Client: The target is 1,4-alpha-glucan branching enzyme from Alphaproteobacteria: MSDSMTTTSHTDIRQWAERHDAVPAKVEETGGEMGEGILRLDFGRDNEGLEQCSWDEWFAIFDENKLALLYQPDNDNSTFNKIVSR
The starting antibody Fv is: VH: EVQLVESGGGLVQPGGSLRLSCAASGFRFSLFSMNWVRQAPGKGLEWVGEIFDKSQLGTTHYAESVKGRFTISRDDSKNSLYLQMNSLKTEDTAVYYCARGPPLGIVGNNEDLYKAPWGQGTTVTVSS VL: DIVMTQTPLSLSVTPGQPASISCKSSQSLLLGDVPPLLNWVLQKPGQSPQRLIYEASKLDSGVPDRFSGSGSGTDFTLKISRVEAEDVGVYYCMQETFGITFGQGTKLEIK

A model of the two together, with the target as the first chain:
Amino acid sequence: MSDSMTTTSHTDIRQWAERHDAVPAKVEETGGEMGEGILRLDFGRDNEGLEQCSWDEWFAIFDENKLALLYQPDNDNSTFNKIVSR
Amino acid sequence: EVQLVESGGGLVQPGGSLRLSCAASGFRFSLFSMNWVRQAPGKGLEWVGEIFDKSQLGTTHYAESVKGRFTISRDDSKNSLYLQMNSLKTEDTAVYYCARGPPLGIVGNNEDLYKAPWGQGTTVTVSS
Amino acid sequence: DIVMTQTPLSLSVTPGQPASISCKSSQSLLLGDVPPLLNWVLQKPGQSPQRLIYEASKLDSGVPDRFSGSGSGTDFTLKISRVEAEDVGVYYCMQETFGITFGQGTKLEIK
């Protein structure tokens, strides 16, 4: 079983995401839908509902909303993650 | 309004195959992970598996009881989720539900994770 | 796989009296400062399941405040301060920290 961990460290999150070729993204505001969450790490790059943003903007929203990343940093083959409340 | 409608259930013999569908509407399907959950007659809920959205590379995960026999897929252009069931056993007899998983990046007052209505289910009966 | 164990499996309660349901996980659901991703789900007769409580203790919108959840680590509890007729059904705990796993369910009946 891979060990899941949580982190709020901007450095750890950015390094992990970039190691897995992910970009910071947020849900594109098209059509006005509510309740869908706002932040993503985008490993696929082609989801038309997502808008890439800067890490500065991503972490500002992340911290403002008191979020954390649940992930598996000791498993290099895992991109499993959830963005959860602190 | 969010809706999930399962279909494709039926009677099948042990060792057979069946494909279930889940039609989704009322939300941006491509942004959500999706789940299959089943309930055997007179028993509790059992998670079957999940498929992540495209930003998570459509990665799938399965309960040990179905791994290697069941395959989850999705077609975002059709807002549809599928469950391919092979090598069916009598213990796979159940009502099968699809359920929307949480969006990533929970923000503020978004308390609607898994609150979206589950479908009414589709019944699979595996018997000789 | 993580196992979720509920007690009791069946509960018969006089209207107006409290009810309490226990859920134990085979391993701790605590990871750092994140609340345990432990949910309580109700399946009323003839209906699909609905979530009542998330993150162990937070009520979903529209859920009466006579419902409460508590617990940490491996031990979690759902309480109903005063049971009403519409509360009948099967209650499941569900964890989502380590995959997704349901407890066996607790059937609540009115006597």
């Amino acid at each position: 079983m891979s060990d899941s961990m949580t982190t709020t460290s901007h450095t750890d999150i950015r390094q992990w995401a970039e190691r897995h070729d992910a970009v910071p993204a947020k849900v594109e505001e098209t059509g006005g839908e509510m309740g869908e969450g706002i932040l993503r790490l985008d490993f696929g790059r082609d989801n038309e509902g997502l808008e890439q943003c800067s890490w500065d903007e991503w972490f500002a929203i992340f911290d403002e909303n008191k979020l954390a990343l649940l992930y598996q940093p000791d498993n290099d083959n895992s991109t499993f993650n959830k963005i959860v409340s602190r | 309004e969010v809706q999930l409608v399962e279909s494709g259930g039926g009677l099948v013999q042990p060792g057979g195959s069946l494909r279930l569908s889940c039609a989704a509407s009322g939300f941006r399907f491509s942004l959500f992970s999706m789940n299959w959950v089943r309930q055997a007659p007179g028993k509790g809920l059992e998670w079957v598996g999940e498929i992540f959205d495209k930003s998570q590379l459509g990665t799938t995960h399965y309960a040990e009881s179905v791994k290697g026999r069941f395959t989850i897929s999705r077609d975002d252009s059709k807002n549809s989720l599928y469950l391919q069931m092979n090598s069916l056993k009598t213990e796979d007899t159940a009502v099968y539900y699809c359920a929307r998983g949480p969006p990533l990046g929970i923000v503020g007052n978004n308390e609607d994770l898994y609150k979206a209505p589950w479908g009414q289910g589709t019944t699979v009966t595996v018997s000789s | 796989d993580i196992v979720m164990t509920q007690t009791p499996l069946s509960l018969s309660v006089t209207p107006g009296q409290p009810a309490s349901i226990s859920c134990k996980s085979s391993q701790s659901l605590l990871l750092g400062d994140v609340p345990p991703l432990l949910n309580w789900v109700l399946q009323k007769p003839g209906q699909s399941p609905q979530r009542l409580i998330y993150e162990a203790s937070k009520l979903d919108s529209g859920v009466p405040d006579r419902f409460s959840g508590s617990g940490s680590g491996t031990d979690f509890t759902l309480k109903i301060s005063r049971v009403e007729a519409e509360d009948v059904g099967v209650y499941y705990c569900m964890q989502e920290t380590f995959g997704i796993t349901f407890g066996q369910g607790t059937k609540l009946e009115i006597k």

Consultant: The structures and binding outcomes here are all computed predictions, not measurements.

Client: What is the expected affinity change for L:L31F? I number each chain sequentially, with H: and L: marking the binder's heavy and light chains and no prefix on target residues.

Consultant: An increase, making this the running best. In CDR-L1, L:Phe31 keeps leucine's contacts with target Ser4 and Leu70 and its backbone hydrogen bond to Thr6, though it stops packing against Thr6. Elsewhere, the L:Thr97 backbone gains a bond to Lys82. The ring may cover the nonpolar Leu70 better.

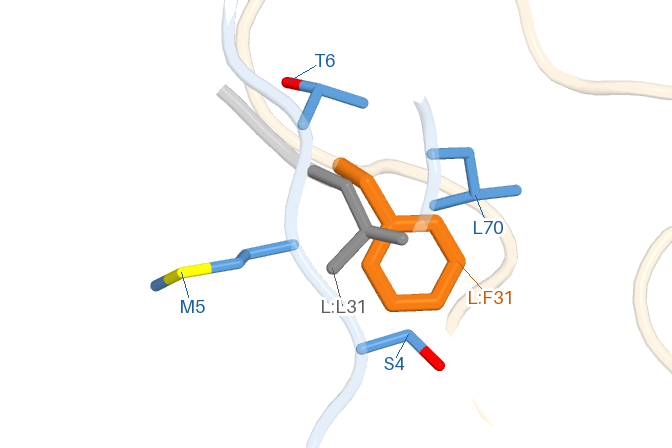
L:L31F beside target Ser4, Thr6 and Leu70, with the old side chain gray, the new one orange and target residues blue. Each close-up shows one of several predicted models, with close polar atoms joined by dashes; a bond that most other predictions lack is treated as absent in the text.

Client: Up, down or flat: how do H:D53Q, H:Q56I and L:F98Q together affect binding?

Consultant: Sharply down, in the prediction. In CDR-H2, H:Ile56 still lies against Phe43 but cannot make glutamine's hydrogen bond to Asn81. In CDR-L3, L:Gln98 gives up the ring's packing against Ser4 and Phe80. H:53 only grazes Arg40 either way. Both losses could matter, and this design cannot separate them.

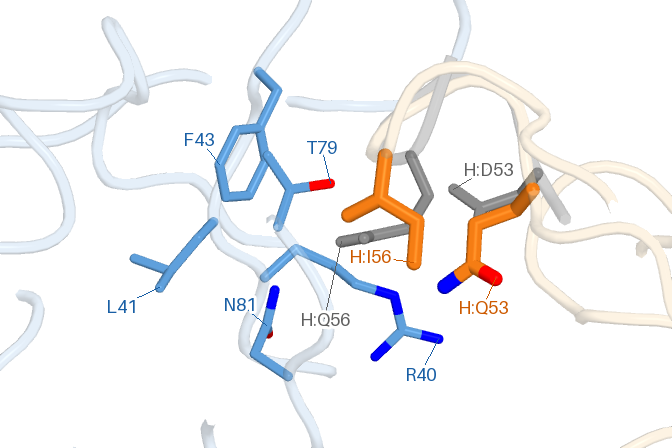
H:Q56I and H:D53Q with target Arg40, Phe43 and Asn81.

Client: Could L:F31H weaken the interaction?

Consultant: Yes, it is predicted to. Histidine bonds to the Ser4 backbone and lies along Ser4, Met5 and Thr6, but leaves Leu70. The added polar contact apparently does not repay the lost hydrophobic one.

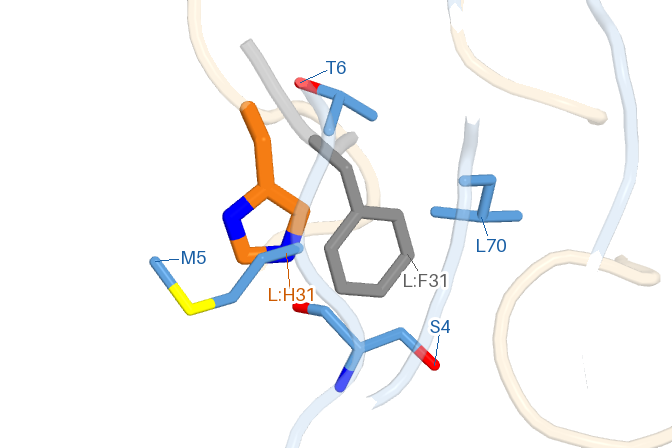
L:F31H with target Ser4, Met5, Thr6 and Leu70.

Client: Does L:F31S cost us anything in binding?

Consultant: Yes, predicted binding drops. Serine adds hydrogen bonds to Thr6 but no longer reaches Ser4 or Leu70. Such bonds compete with water, which may make them a poor trade for the ring's packing.

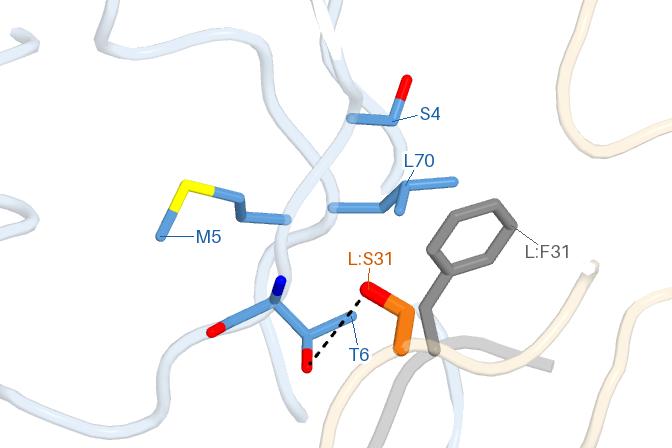
L:F31S with target Ser4, Thr6 and Leu70.

Client: I need a binder at least as good as the running best. Does combining H:Q56Y, H:L113F, L:F31R and L:F98V clear that bar?

Consultant: No, it is expected to fall short. L:Arg31 merely brushes Thr6, and L:Val98 loses Ser4 and Phe80. H:Tyr56 rests against Arg40 and Asn81 without glutamine's hydrogen bond, while H:Phe113 in CDR-H3 keeps Ile38 but loses Glu29. Removing both light-chain rings is a plausible cause, though no swap is isolated.

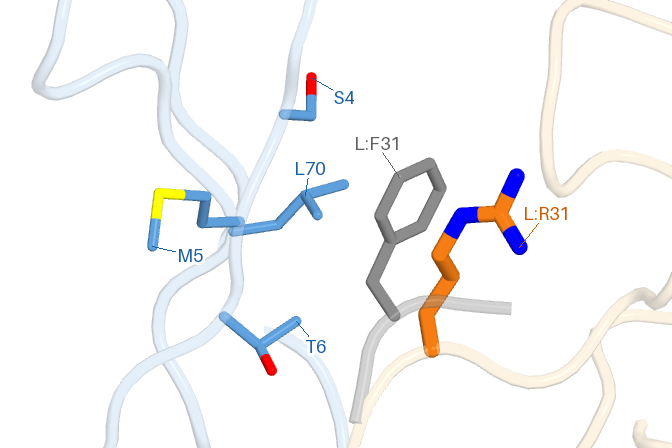
L:F31R with target Ser4, Thr6 and Leu70.

Client: What is the impact of L:V34D on binding strength?

Consultant: Computed strength decreases greatly. This CDR-L1 valine sits against Thr6 and Val84, whereas aspartate leaves both and touches Arg86 without forming a salt bridge. A charged group probably suits the nonpolar Val84 poorly, even with an arginine nearby.

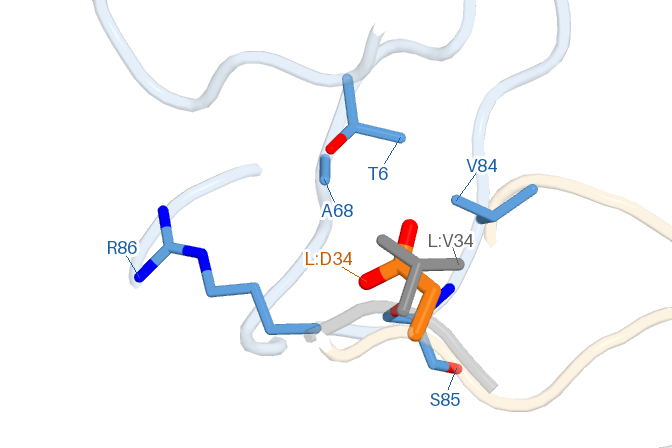
L:V34D with target Thr6, Val84 and Arg86.

Client: What affinity change should I expect from H:G108E, H:L113I and L:F31G?

Consultant: A large predicted decrease. In CDR-H3, H:Glu108 loses glycine's backbone bond to Asn65, and H:Ile113 meets Met34 instead of Glu29 and Ile38. L:Gly31 holds no lasting contact at all. Two loops lose footholds together, so the blame may be shared.

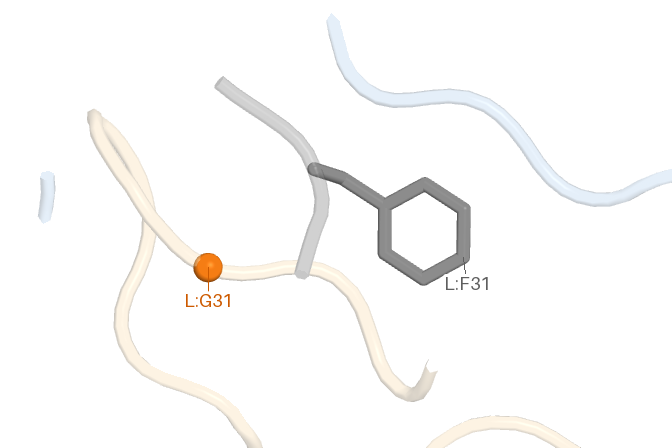
L:F31G, with the old binder overlaid on the new pose and no target residue near enough to draw.

Client: And H:G108S alone: up, down or flat?

Consultant: Down, as modelled. The backbone bond to Asn65 disappears again, and serine only skims Glu29 and Glu36. Neighbouring H:Val107 also stops packing against Gly37. Since glutamate and serine both lose the bond, glycine may allow a loop shape that side chains disturb.

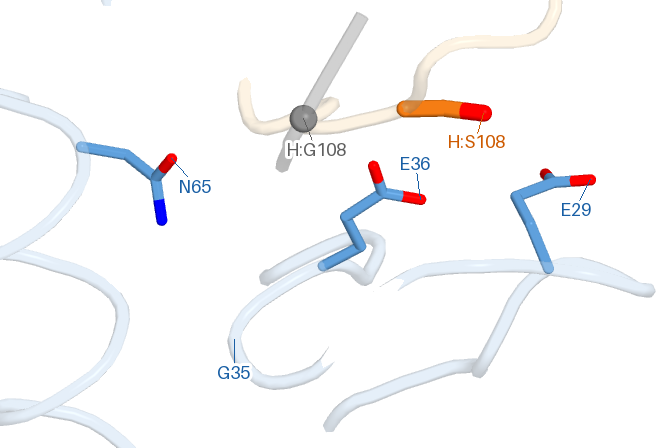
H:G108S with target Glu29, Glu36 and Asn65.

Client: Could H:G105L with L:G32S and L:V34G weaken the interaction?

Consultant: Yes, severely, by the prediction. H:Gly105 in CDR-H3 pairs its backbone with those of Leu39 and Ile83. Leucine replaces those bonds with packing against Ile38, Leu39, Leu67 and Ile83, and the loop also loses backbone bonds to Arg40 and Gly37. Its bulk may wedge the main chains apart. However, L:Gly34 also loses Thr6 and Val84, while L:32 remains marginal.

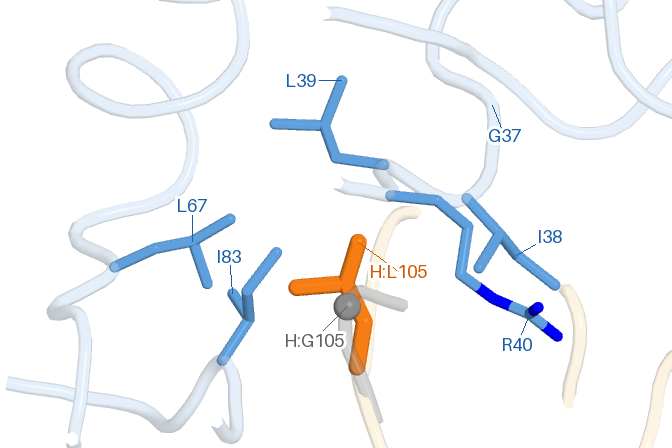
H:G105L with target Ile38, Leu39, Leu67 and Ile83.

Client: Do H:P102Y, H:P103A, H:L104D and H:V107I, all in CDR-H3, cost us anything?

Consultant: No, the design gains predicted binding, and all four swaps join L:F31 in the running best. H:Tyr102 reaches Val84, where proline had no stable contact, while H:103 stays off the target. H:Asp104 keeps the backbone bond to Arg40 and adds a salt bridge to it, plus a hydrogen bond to the Ile83 backbone. H:Ile107 retains valine's contacts, including Ile38 and Ile61, and extends to Leu39. Any of these gains could contribute.

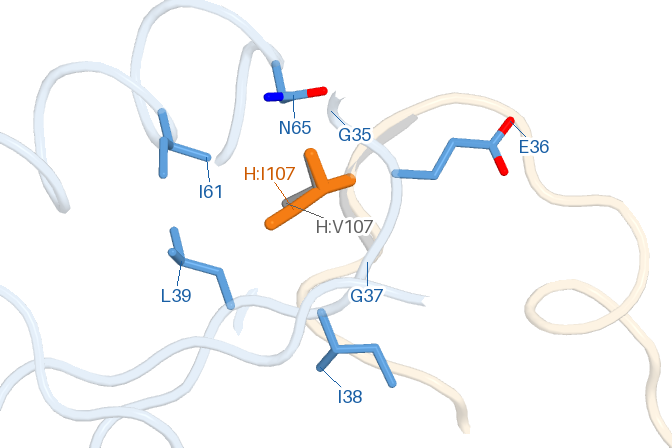
H:V107I with target Gly37, Ile38, Leu39, Ile61 and Asn65.

Client: Does a design with H:R28K, H:S55D, L:L37Y and L:T97D at least match that running best?

Consultant: No, it is predicted to fall far short. H:Asp55 in CDR-H2 gains a salt bridge to Arg40 and bonds to Arg45 and Asn47, but gives up serine's backbone pairing with Phe43. In CDR-L3, both L:Asp97 and L:Glu96 lose backbone bonds to Lys82. H:Lys28 settles against Val27, and L:Tyr37 keeps Val84. The new polar contacts seem unable to replace the original backbone bonds.

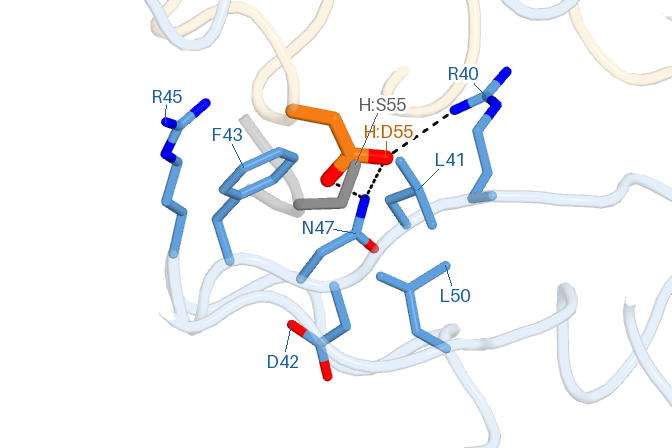
H:S55D with target Arg40, Phe43, Arg45 and Asn47.

Client: How do H:F32W, H:G105H, H:I106L and L:L37I change binding strength?

Consultant: Modelled strength decreases steeply. H:His105 touches Leu67 and keeps the Ile83 pairing but loses that with Leu39, while H:Asp104 loses its backbone bond to Arg40 and its bond to Ile83. H:32 and H:106 lose already faint contacts, and L:Ile37 loosens from Val84. Crowding at H:105 is again a suspect, though it is never swapped alone.

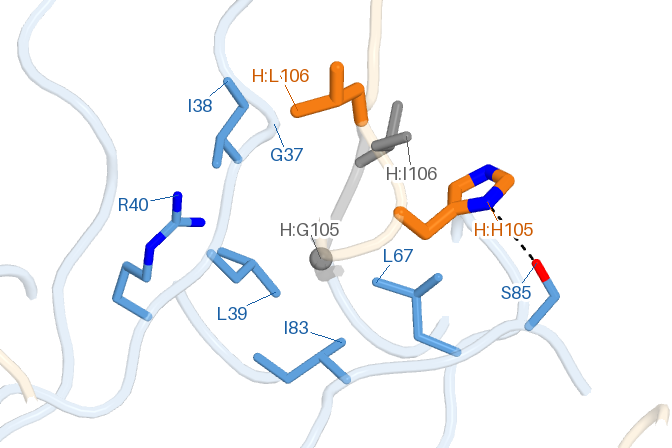
H:G105H and H:I106L with target Leu39, Arg40, Leu67 and Ile83.

Client: What is the expected affinity change for the reversion L:F31L?

Consultant: A decrease. Leucine keeps the same contacts with Ser4, Thr6 and Leu70, so those do not explain the difference. The result does agree with the earlier comparison of these two side chains.

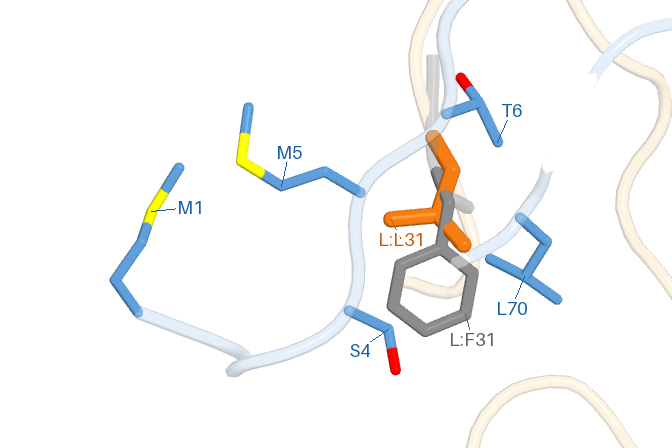
L:F31L with target Ser4, Thr6 and Leu70.

Client: Does L:T97S send binding up, down or leave it flat?

Consultant: The prediction is down. Threonine's backbone bond to Lys82 disappears, and serine only brushes Phe80. The swap removes just a methyl group, so branching may help hold this CDR-L3 backbone in position.

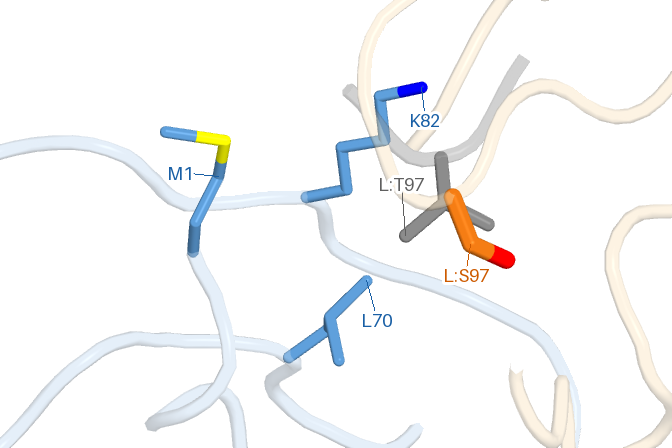
L:T97S with target Met1, Leu70 and Lys82.

Client: Could H:D104I weaken the interaction?

Consultant: Yes, a large loss is expected. Isoleucine keeps the backbone bond to Arg40 and lies against Arg40 and Ile83, but can form neither the salt bridge nor the side-chain bond to the Ile83 backbone. This single swap suggests that polarity matters here, without showing which bond matters more.

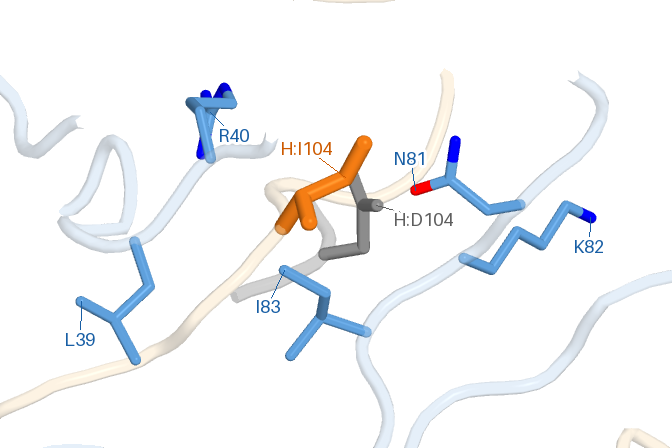
H:D104I with target Arg40, Lys82 and Ile83.

Client: Is there a binding cost to L:E55Y?

Consultant: Yes, computed binding falls. In CDR-L2, glutamate hardly reaches Ser85, whereas tyrosine lies against Val84 and Ser85 and bonds to the Ser85 backbone. But H:Asp104 loses its bond to Ile83, so the added contact may come at the expense of a more valuable one.

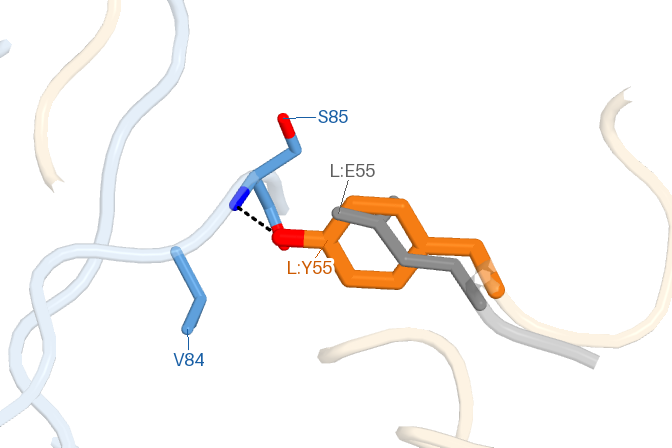
L:E55Y with target Val84 and Ser85.

Client: With the running best as the bar, do H:D104S, L:F31L and L:T97I together clear it?

Consultant: Yes, the design is predicted to surpass it and becomes the running best. H:Ser104 keeps the hydrogen bonds to Arg40 and Ile83, while the salt bridge to Arg40 passes to H:Asp53. L:Ile97, branched like threonine, keeps the Lys82 bond and adds packing against Leu70. L:Leu31 holds Thr6 and Leu70 but loses Ser4. Since that reversion is unfavorable alone, the other swaps probably offset it or change its setting.

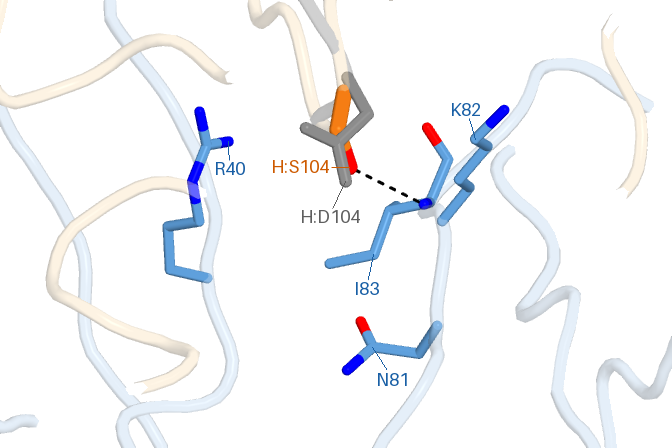
H:D104S with target Arg40, Lys82 and Ile83.

Client: What impact do H:L31Y, H:I106V and L:D33Q have on binding strength?

Consultant: Predicted strength is about unchanged, so the running best stays. In CDR-H1, H:Tyr31 keeps Val27 and the backbone bond to Arg40, trading Ile38 for Leu50 and a hydrogen-bonded contact with Gly49. H:106 and L:33 remain peripheral, while H:Ile107 loses Ile38 and Leu39. Gains and losses may cancel.

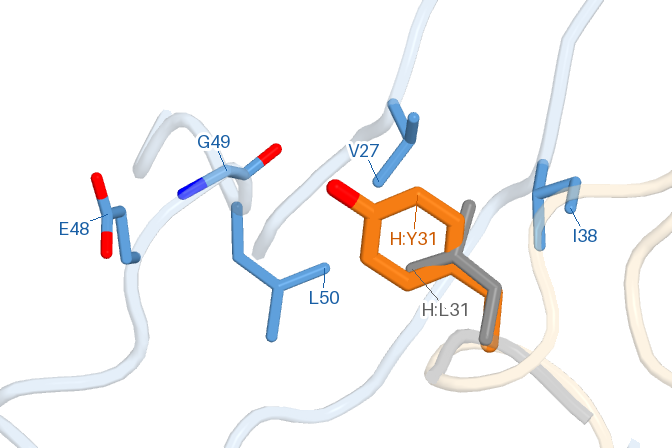
H:L31Y with target Val27, Ile38, Gly49 and Leu50.

Client: Which design is best overall?

Consultant: The one carrying H:P102Y, H:P103A, H:L104S, H:V107I and L:T97I relative to the start, with L:31 back at leucine. It is predicted to bind far better than the starting design, through a confidently modelled interface.
Its sequence is: VH: EVQLVESGGGLVQPGGSLRLSCAASGFRFSLFSMNWVRQAPGKGLEWVGEIFDKSQLGTTHYAESVKGRFTISRDDSKNSLYLQMNSLKTEDTAVYYCARGYASGIIGNNEDLYKAPWGQGTTVTVSS VL: DIVMTQTPLSLSVTPGQPASISCKSSQSLLLGDVPPLLNWVLQKPGQSPQRLIYEASKLDSGVPDRFSGSGSGTDFTLKISRVEAEDVGVYYCMQEIFGITFGQGTKLEIK

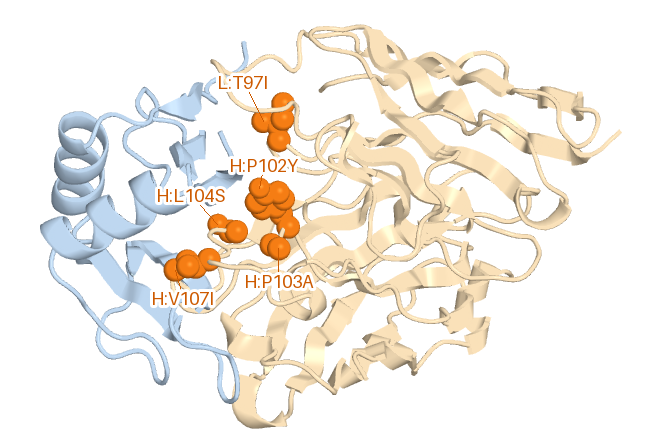
The whole final complex, with the target pale blue, the binder pale orange and side chains that differ from the start as orange spheres.

Client: What does this target want from a binder?

Consultant: The predictions favor backbone hydrogen bonds supported by hydrophobic packing. CDR-H3 supplies bonds to Gly37, Leu39, Arg40 and Ile83. It fares best with glycine at H:105 and H:108, and with a small polar side chain, serine or aspartate, at H:104 to reach the Ile83 backbone. The best design also places H:Ile107 against Ile38, Leu39 and Ile61, and H:Tyr102 against Lys82 and Val84, though neither is assessed alone. In CDR-H2, it keeps H:Ser55 paired with Phe43, H:Gln56 bonded to Asn81 and H:Asp53 offering Arg40 a negative charge.

On the light chain, the predictions favor nonpolar side chains near Leu70 and Val84: phenylalanine or leucine at L:31, with phenylalanine ahead in direct comparisons, and valine at L:34. A branched threonine or isoleucine at L:97 preserves the Lys82 bond, and L:Phe98 covers Phe80.

They argue against polar replacements at L:31, aspartate at L:34, a purely hydrophobic side chain at H:104 and, probably, bulk at H:105. Above all, they disfavor adding contacts at the price of the hydrogen bonds that hold the backbones together.